# Fitting a nanobody to a high-potential iron-sulfur protein

How does a binder cover exposed nonpolar side chains while accommodating the polar and charged groups around them? That is the problem at this site on the high-potential iron-sulfur protein from Endozoicomonas, where loops and helices mix phenylalanine, leucine and alanine with threonine, glutamine and lysine.

Target sequence: MDRRKFMQLGMACSLIPLISLDSAAETAPTGEVEEDETQAKALNYVRKASDAKDNPKYKEGNTCNNCMFFEPTKNNGCTLFAGRRVEQGGWCAAWNPKPA

Starting nanobody: EVQLLESGGGEVQPGGSLRLSCAASGFTSPTLVSSWYRQAPGKQREWVSIIVGRSFIAYAESVKGRFTISRDNAKNTLYLQMSSLRAEDTAVYYCARVVLKYDGGYSYLETYWGQGTLVTVKP

Computed backbone of the complex, before any changes:
Amino acid sequence: MDRRKFMQLGMACSLIPLISLDSAAETAPTGEVEEDETQAKALNYVRKASDAKDNPKYKEGNTCNNCMFFEPTKNNGCTLFAGRRVEQGGWCAAWNPKPA
Amino acid sequence: EVQLLESGGGEVQPGGSLRLSCAASGFTSPTLVSSWYRQAPGKQREWVSIIVGRSFIAYAESVKGRFTISRDNAKNTLYLQMSSLRAEDTAVYYCARVVLKYDGGYSYLETYWGQGTLVTVKP
């Protein structure tokens, strides 16, 4: 932001609250799902699918990339995690194949 | 018009029980995911429980053993049975559904949210 633009407006102490911008950002999916989060642990989410090899629901080849809940066009979001980003090579126990 | 209508919130003493309901109307496609979230004052919304597909159910560790998620497909209604309630369970509770939608031969997922129901556990 240009410093001259602020001085030109004559309201250099106009504190447009970052709270309004932060509130809008807080309503959008942000950040990557971490493996140690409550929901990630409950769904047995791992960033690398090979780390799930001992999980009885895991089948080789199943990853977020081919999961029906994965949305690559929405910043690699997963609808199970309310649109938050997951690793496309990851996996979780709620994995389901994409519809045909 | 698709709607999720939550009910069953209220005030309860510690150790008490409540059953939350989330009635769905206007849905023409099957629901793939049903979930409960909650948001305590001054905190971020947090996940509580989920049903994925026919039989996968999971709970947040803080509610496991005390809360039970269930659904009645004939009534198109999701439930959260809460027991052994504690002060930290005080929050607005939201239901959510993920639905498979079709548009012009393409499929996509859409998430619908209820408006929330307040649960207050008195100290």
């Amino acid at each position: 932001m240009d410093r001259r633009k602020f001085m030109q407006l004559g309201m250099a102490c106009s504190l447009i609250p970052l709270i309004s911008l932060d509130s809008a950002a807080e309503t959008a999916p942000t950040g990557e799902v971490e493996e140690d989060e409550t929901q990630a642990k409950a769904l047995n989410y791992v960033r690398k699918a090979s780390d799930a090899k001992d999980n009885p629901k895991y089948k080789e080849g199943n990853t977020c990339n081919n999961c029906m809940f994965f949305e690559p066009t929405k910043n690699n979001g997963c609808t199970l995690f309310a649109g938050r980003r997951v690793e496309q090579g990851g996996w979780c126990a709620a994995w389901n194949p994409k519809p045909a | 018009e698709v709607q999720l209508l939550e009910s069953g919130g209220g005030e309860v003493q510690p150790g008490g029980s409540l059953r939350l309901s989330c009635a769905a109307s206007g849905f023409t496609s099957p629901t793939l995911v049903s979930s409960w979230y909650r948001q305590a004052p001054g905190k971020q919304r947090e996940w509580v429980s989920i049903i994925v597909g026919r039989s996968f159910i999971a709970y947040a560790e803080s509610v496991k053993g005390r809360f039970t998620i269930s659904r009645d497909n004939a009534k198109n209604t999701l439930y959260l049975q809460m027991s052994s309630l504690r002060a930290e369970d005080t929050a607005v509770y939201y239901c959510a559904r993920v639905v498979l939608k079709y548009d012009g031969g393409y499929s996509y997922l859409e998430t619908y949210w209820g408006q929330g129901t307040l649960v207050t556990v008195k100290p």

All structures here are predicted, and the effect of each substitution is inferred from the computed interface rather than measured. Numbering runs sequentially along each chain.

Each mutant is made from, and compared with, the best design so far, called the incumbent. The starting nanobody holds that place until a mutant improves on it.

## Aspartate in place of Ile50

Q: What does aspartate do at this CDR2 position?

A: Computed binding goes down. Ile50 only grazes the target's Gln39, Leu43 and Leu80, yet the mutant cannot be placed reliably. Burying a charge near leucines is probably costly.

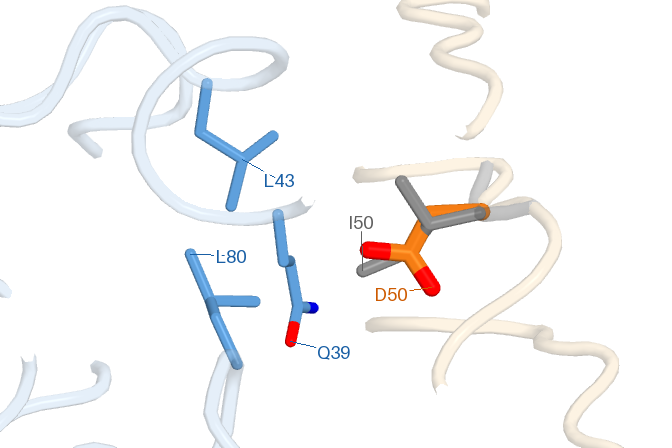
Aspartate (orange) in place of Ile50 (gray), overlaid on the earlier pose, with target Gln39, Leu43 and Leu80 in blue. Dashes in these pictures mark polar contacts in a single prediction; only those that persist from model to model count as bonds in the text.

## Valine in place of Phe56

Q: What follows when this CDR2 ring becomes valine?

A: Computed binding holds level, so the incumbent stays. Phe56 rests against target Leu43, Lys57, Ala93 and Ala94, whereas valine reaches only Ala94. Binder Val52 also loses target Leu80, but a new hydrogen bond from the binder's Ser55 backbone to Lys57 may compensate.

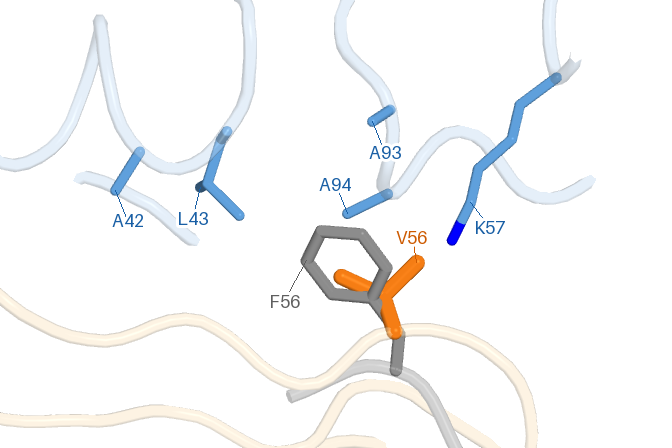
Valine in place of Phe56, with target Leu43, Lys57, Ala93 and Ala94.

## Histidine in place of Val98

Q: How does histidine fare here in CDR3?

A: It lowers computed binding. Val98 sits against target Thr79, while the mutant has no dependable pose. The larger ring may not fit.

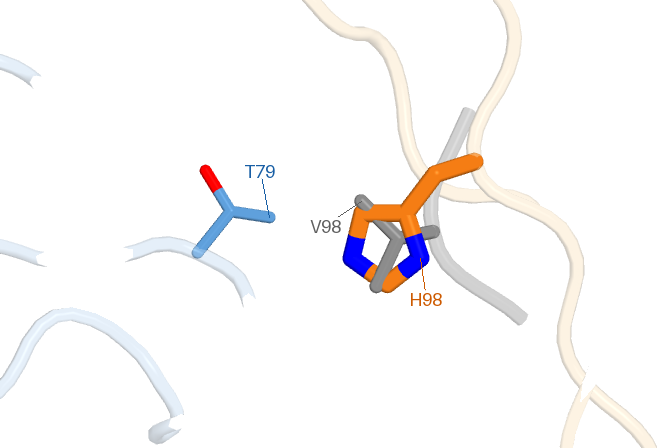
Histidine in place of Val98, with target Thr79.

## Tyrosine in place of Phe56

Q: What does adding a hydroxyl to this ring do?

A: Computed binding is about the same, and phenylalanine stays. In a shifted pose, tyrosine keeps target Leu43 and Ala93 and hydrogen-bonds to the Ala42 backbone, perhaps offsetting lost packing against Lys57 and Ala94.

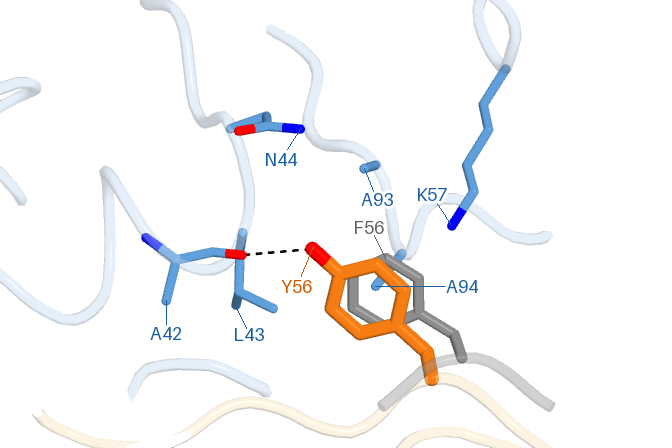
Tyrosine in place of Phe56, with target Ala42, Leu43 and Ala93.

## Tyrosine in place of Val33

Q: What comes of an aromatic ring at this CDR1 position?

A: Computed binding falls. Val33 nestles against target Phe69 and Leu80, and with tyrosine no convincing complex emerges, possibly because the ring crowds them.

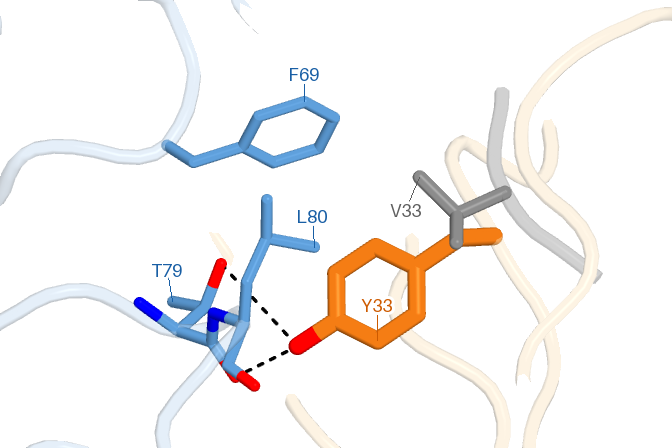
Tyrosine in place of Val33, with target Phe69, Thr79 and Leu80.

## Leucine in place of Ala58

Q: How does a larger nonpolar residue fare at this CDR2 position?

A: Computed binding drops. The alanine methyl meets target Ala42, whereas the mutant's placement is uncertain. Leucine may need more room than is available.

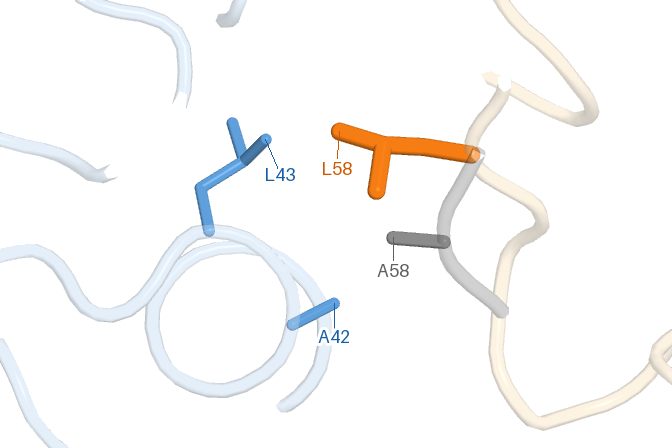
Leucine in place of Ala58, with target Ala42 and Leu43.

## Tryptophan in place of Val52

Q: What happens when this CDR2 valine becomes tryptophan?

A: The substitution sends computed binding down. Val52 lies against a nonpolar patch of target Phe69, Leu80 and Ala94. Tryptophan yields no trustworthy pose, suggesting that it overfills the space.

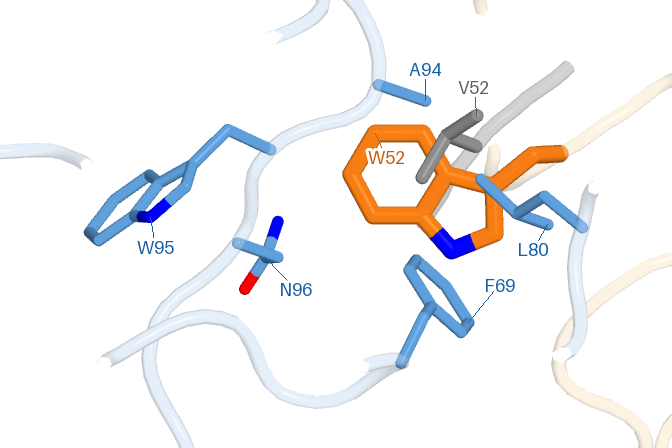
Tryptophan in place of Val52, with target Phe69, Leu80 and Ala94.

## Asparagine in place of Val52

Q: What about a polar residue nearer valine's size?

A: Again computed binding goes down, and the pose is unresolved. An amide probably suits target Phe69, Leu80 and Ala94 poorly, so both size and polarity seem to matter here.

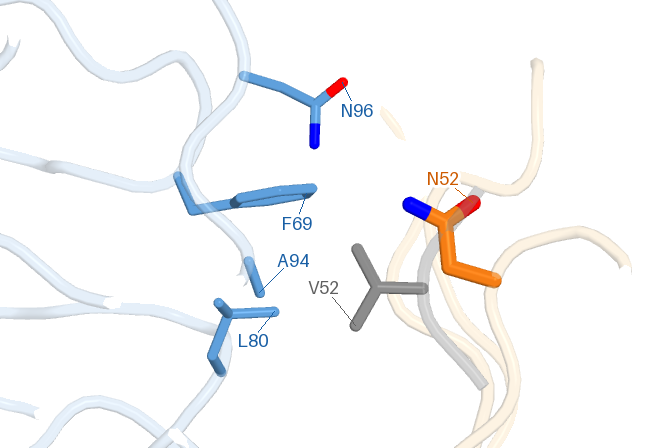
Asparagine in place of Val52, overlaid on the earlier pose, with target Phe69, Leu80 and Ala94.

## Histidine in place of Phe56

Q: How does a smaller, polar ring compare?

A: Computed binding hardly moves, leaving the incumbent in place. Histidine keeps target Ala93 and Ala94 and hydrogen-bonds to Lys57. That bond may balance the loss of target Leu43 and of binder Val52's contact with target Leu80.

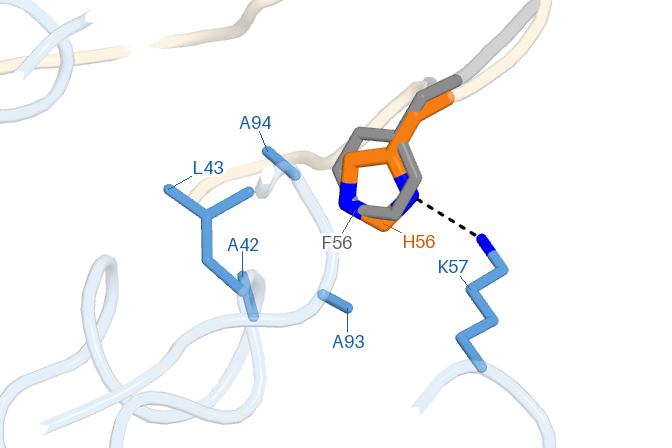
Histidine in place of Phe56, with target Lys57, Ala93 and Ala94.

## Methionine in place of Ala58

Q: What does a flexible side chain do here?

A: Computed binding declines. Alanine's contact with target Ala42 gives way to an ill-defined complex, so flexibility apparently cannot make up for added length.

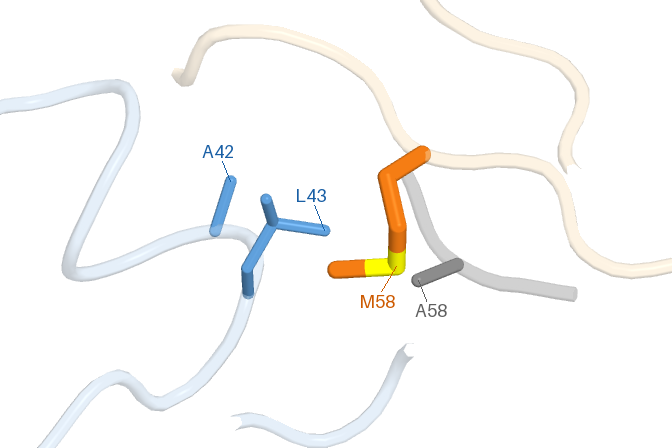
Methionine in place of Ala58, with target Ala42 and Leu43.

## Glutamate in place of Phe56

Q: What results from trading the ring for a negative charge?

A: Computed binding is essentially unchanged, and the incumbent remains. The pose shifts, and glutamate forms a salt bridge with target Lys57, keeping Ala94 but losing Leu43 and Ala93. Charge pairing may stand in for the lost packing.

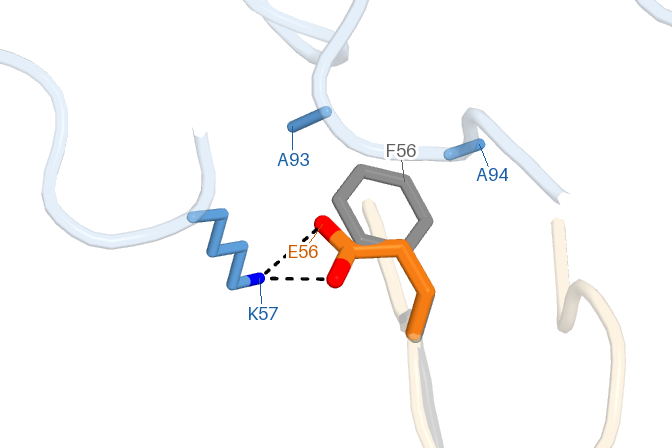
Glutamate in place of Phe56, with the old binder overlaid on the new pose beside target Lys57, Ala93 and Ala94.

## Aspartate in place of Val98

Q: How does a short acidic residue fare here?

A: Computed binding stays level, so valine is retained. Aspartate only brushes target Thr79, and as the pose shifts, binder Leu32 loses target Phe69 and binder Val52 loses target Leu80. These losses do not explain the result, though comparison with histidine suggests that size matters more than polarity here.

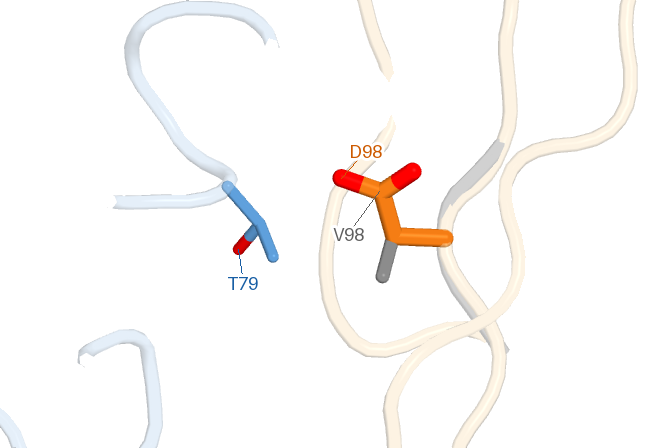
Aspartate in place of Val98, with the old binder overlaid on the new pose beside target Thr79.

## Isoleucine in place of Ala58

Q: What does branching near the backbone do here?

A: It brings computed binding down. Alanine fits against target Ala42, but isoleucine, like leucine and methionine, leaves no reliable pose. Crowding is the likely common cause.

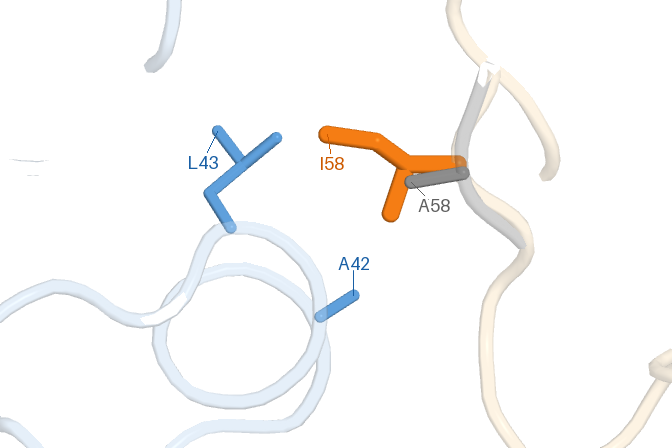
Isoleucine in place of Ala58, overlaid on the earlier pose, with target Ala42 and Leu43.

## Aspartate in place of Ser55

Q: What follows from a negative charge at this CDR2 position?

A: Computed binding goes up sharply, and this mutant becomes the incumbent. The pose shifts, but neither serine nor aspartate touches the target consistently, so direct contacts do not explain the gain. Altered loop shape or longer-range electrostatics might contribute.

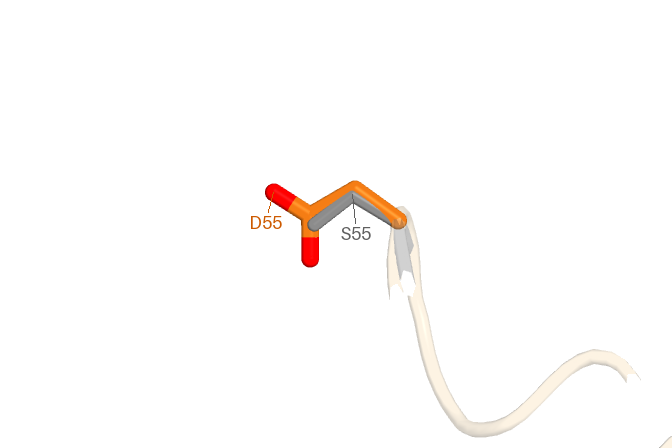
Aspartate in place of Ser55, with the old binder overlaid on the new pose and no target residue close enough to draw.

## Leucine in place of Gly53

Q: With Asp55 carried forward, what does a side chain at this CDR2 position do?

A: Computed binding rises, making this mutant the incumbent. Glycine has no lasting contact, whereas leucine lies against target Met68, Phe69 and Asn96, plausibly burying more nonpolar surface. The pose shifts too: binder Arg45 gains target Ala28, and binder Ala58 leaves target Ala42.

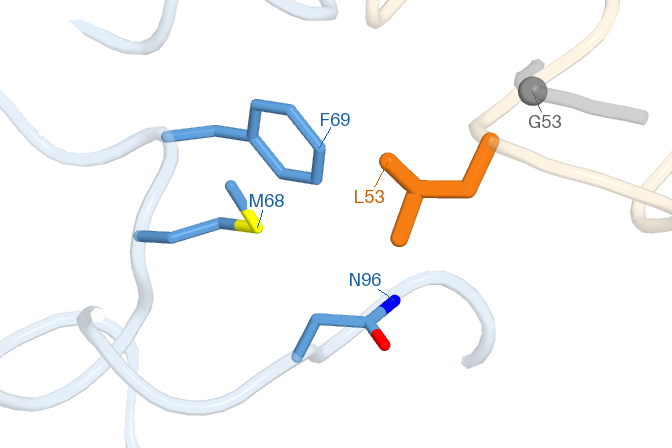
Leucine in place of Gly53, with target Met68, Phe69 and Asn96.

## Arginine in place of Tyr102

Q: With Leu53 and Asp55 present, how does a positive charge fare here in CDR3?

A: Computed binding shows little change, and tyrosine stays. Neither residue engages the target steadily, which may be why.

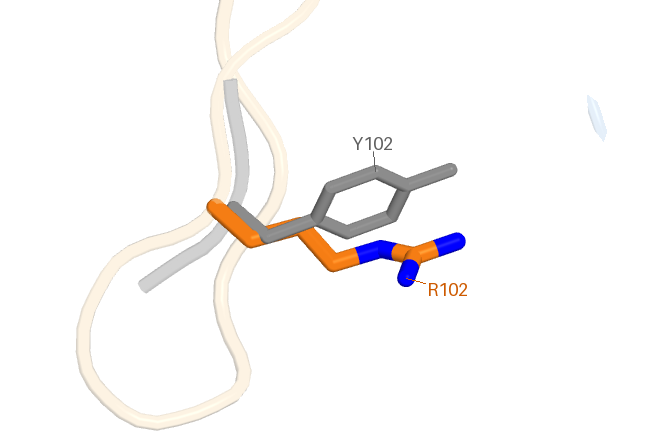
Arginine in place of Tyr102, with no target residue close enough to draw.

## What this target wants from a binder

The best design carries leucine in place of Gly53 and aspartate in place of Ser55. Its interface is confidently predicted, and its computed binding is far above the starting nanobody's.

Final sequence: EVQLLESGGGEVQPGGSLRLSCAASGFTSPTLVSSWYRQAPGKQREWVSIIVLRDFIAYAESVKGRFTISRDNAKNTLYLQMSSLRAEDTAVYYCARVVLKYDGGYSYLETYWGQGTLVTVKP

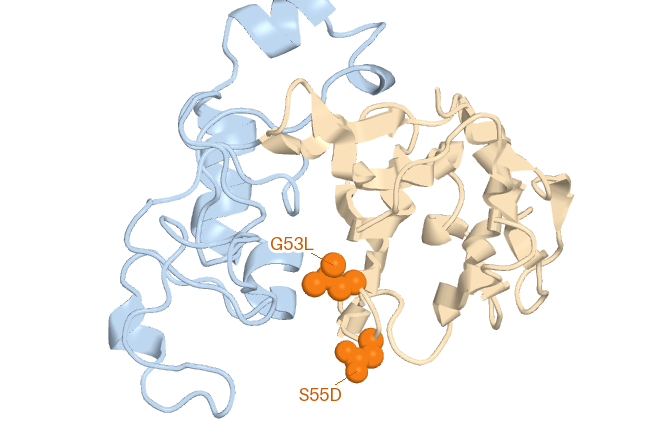
The final complex, with the target pale blue, the binder pale orange and its Leu53 and Asp55 side chains as orange spheres.

The predictions favor nonpolar cover for the target's patch around Met68, Phe69 and Leu80, supplied by binder Leu32, Val33, Ile50, Val52, Leu53 and Leu109. Binder Trp47 lies along the helical target residues Thr38, Gln39, Ala42 and Leu43, while the framework's Gln44, Arg45 and Trp113 add further packing.

On the binder, they favor leucine at 53 and aspartate at 55, the latter for reasons the contacts leave open. Position 56 accepts aromatic, small nonpolar or acidic residues without a clear gain, and position 98 appears to need a compact side chain. They argue against aspartate at 50, large rings at 33 and 52, a polar amide at 52 and, at least in the starting pose, bulky replacements for alanine at 58.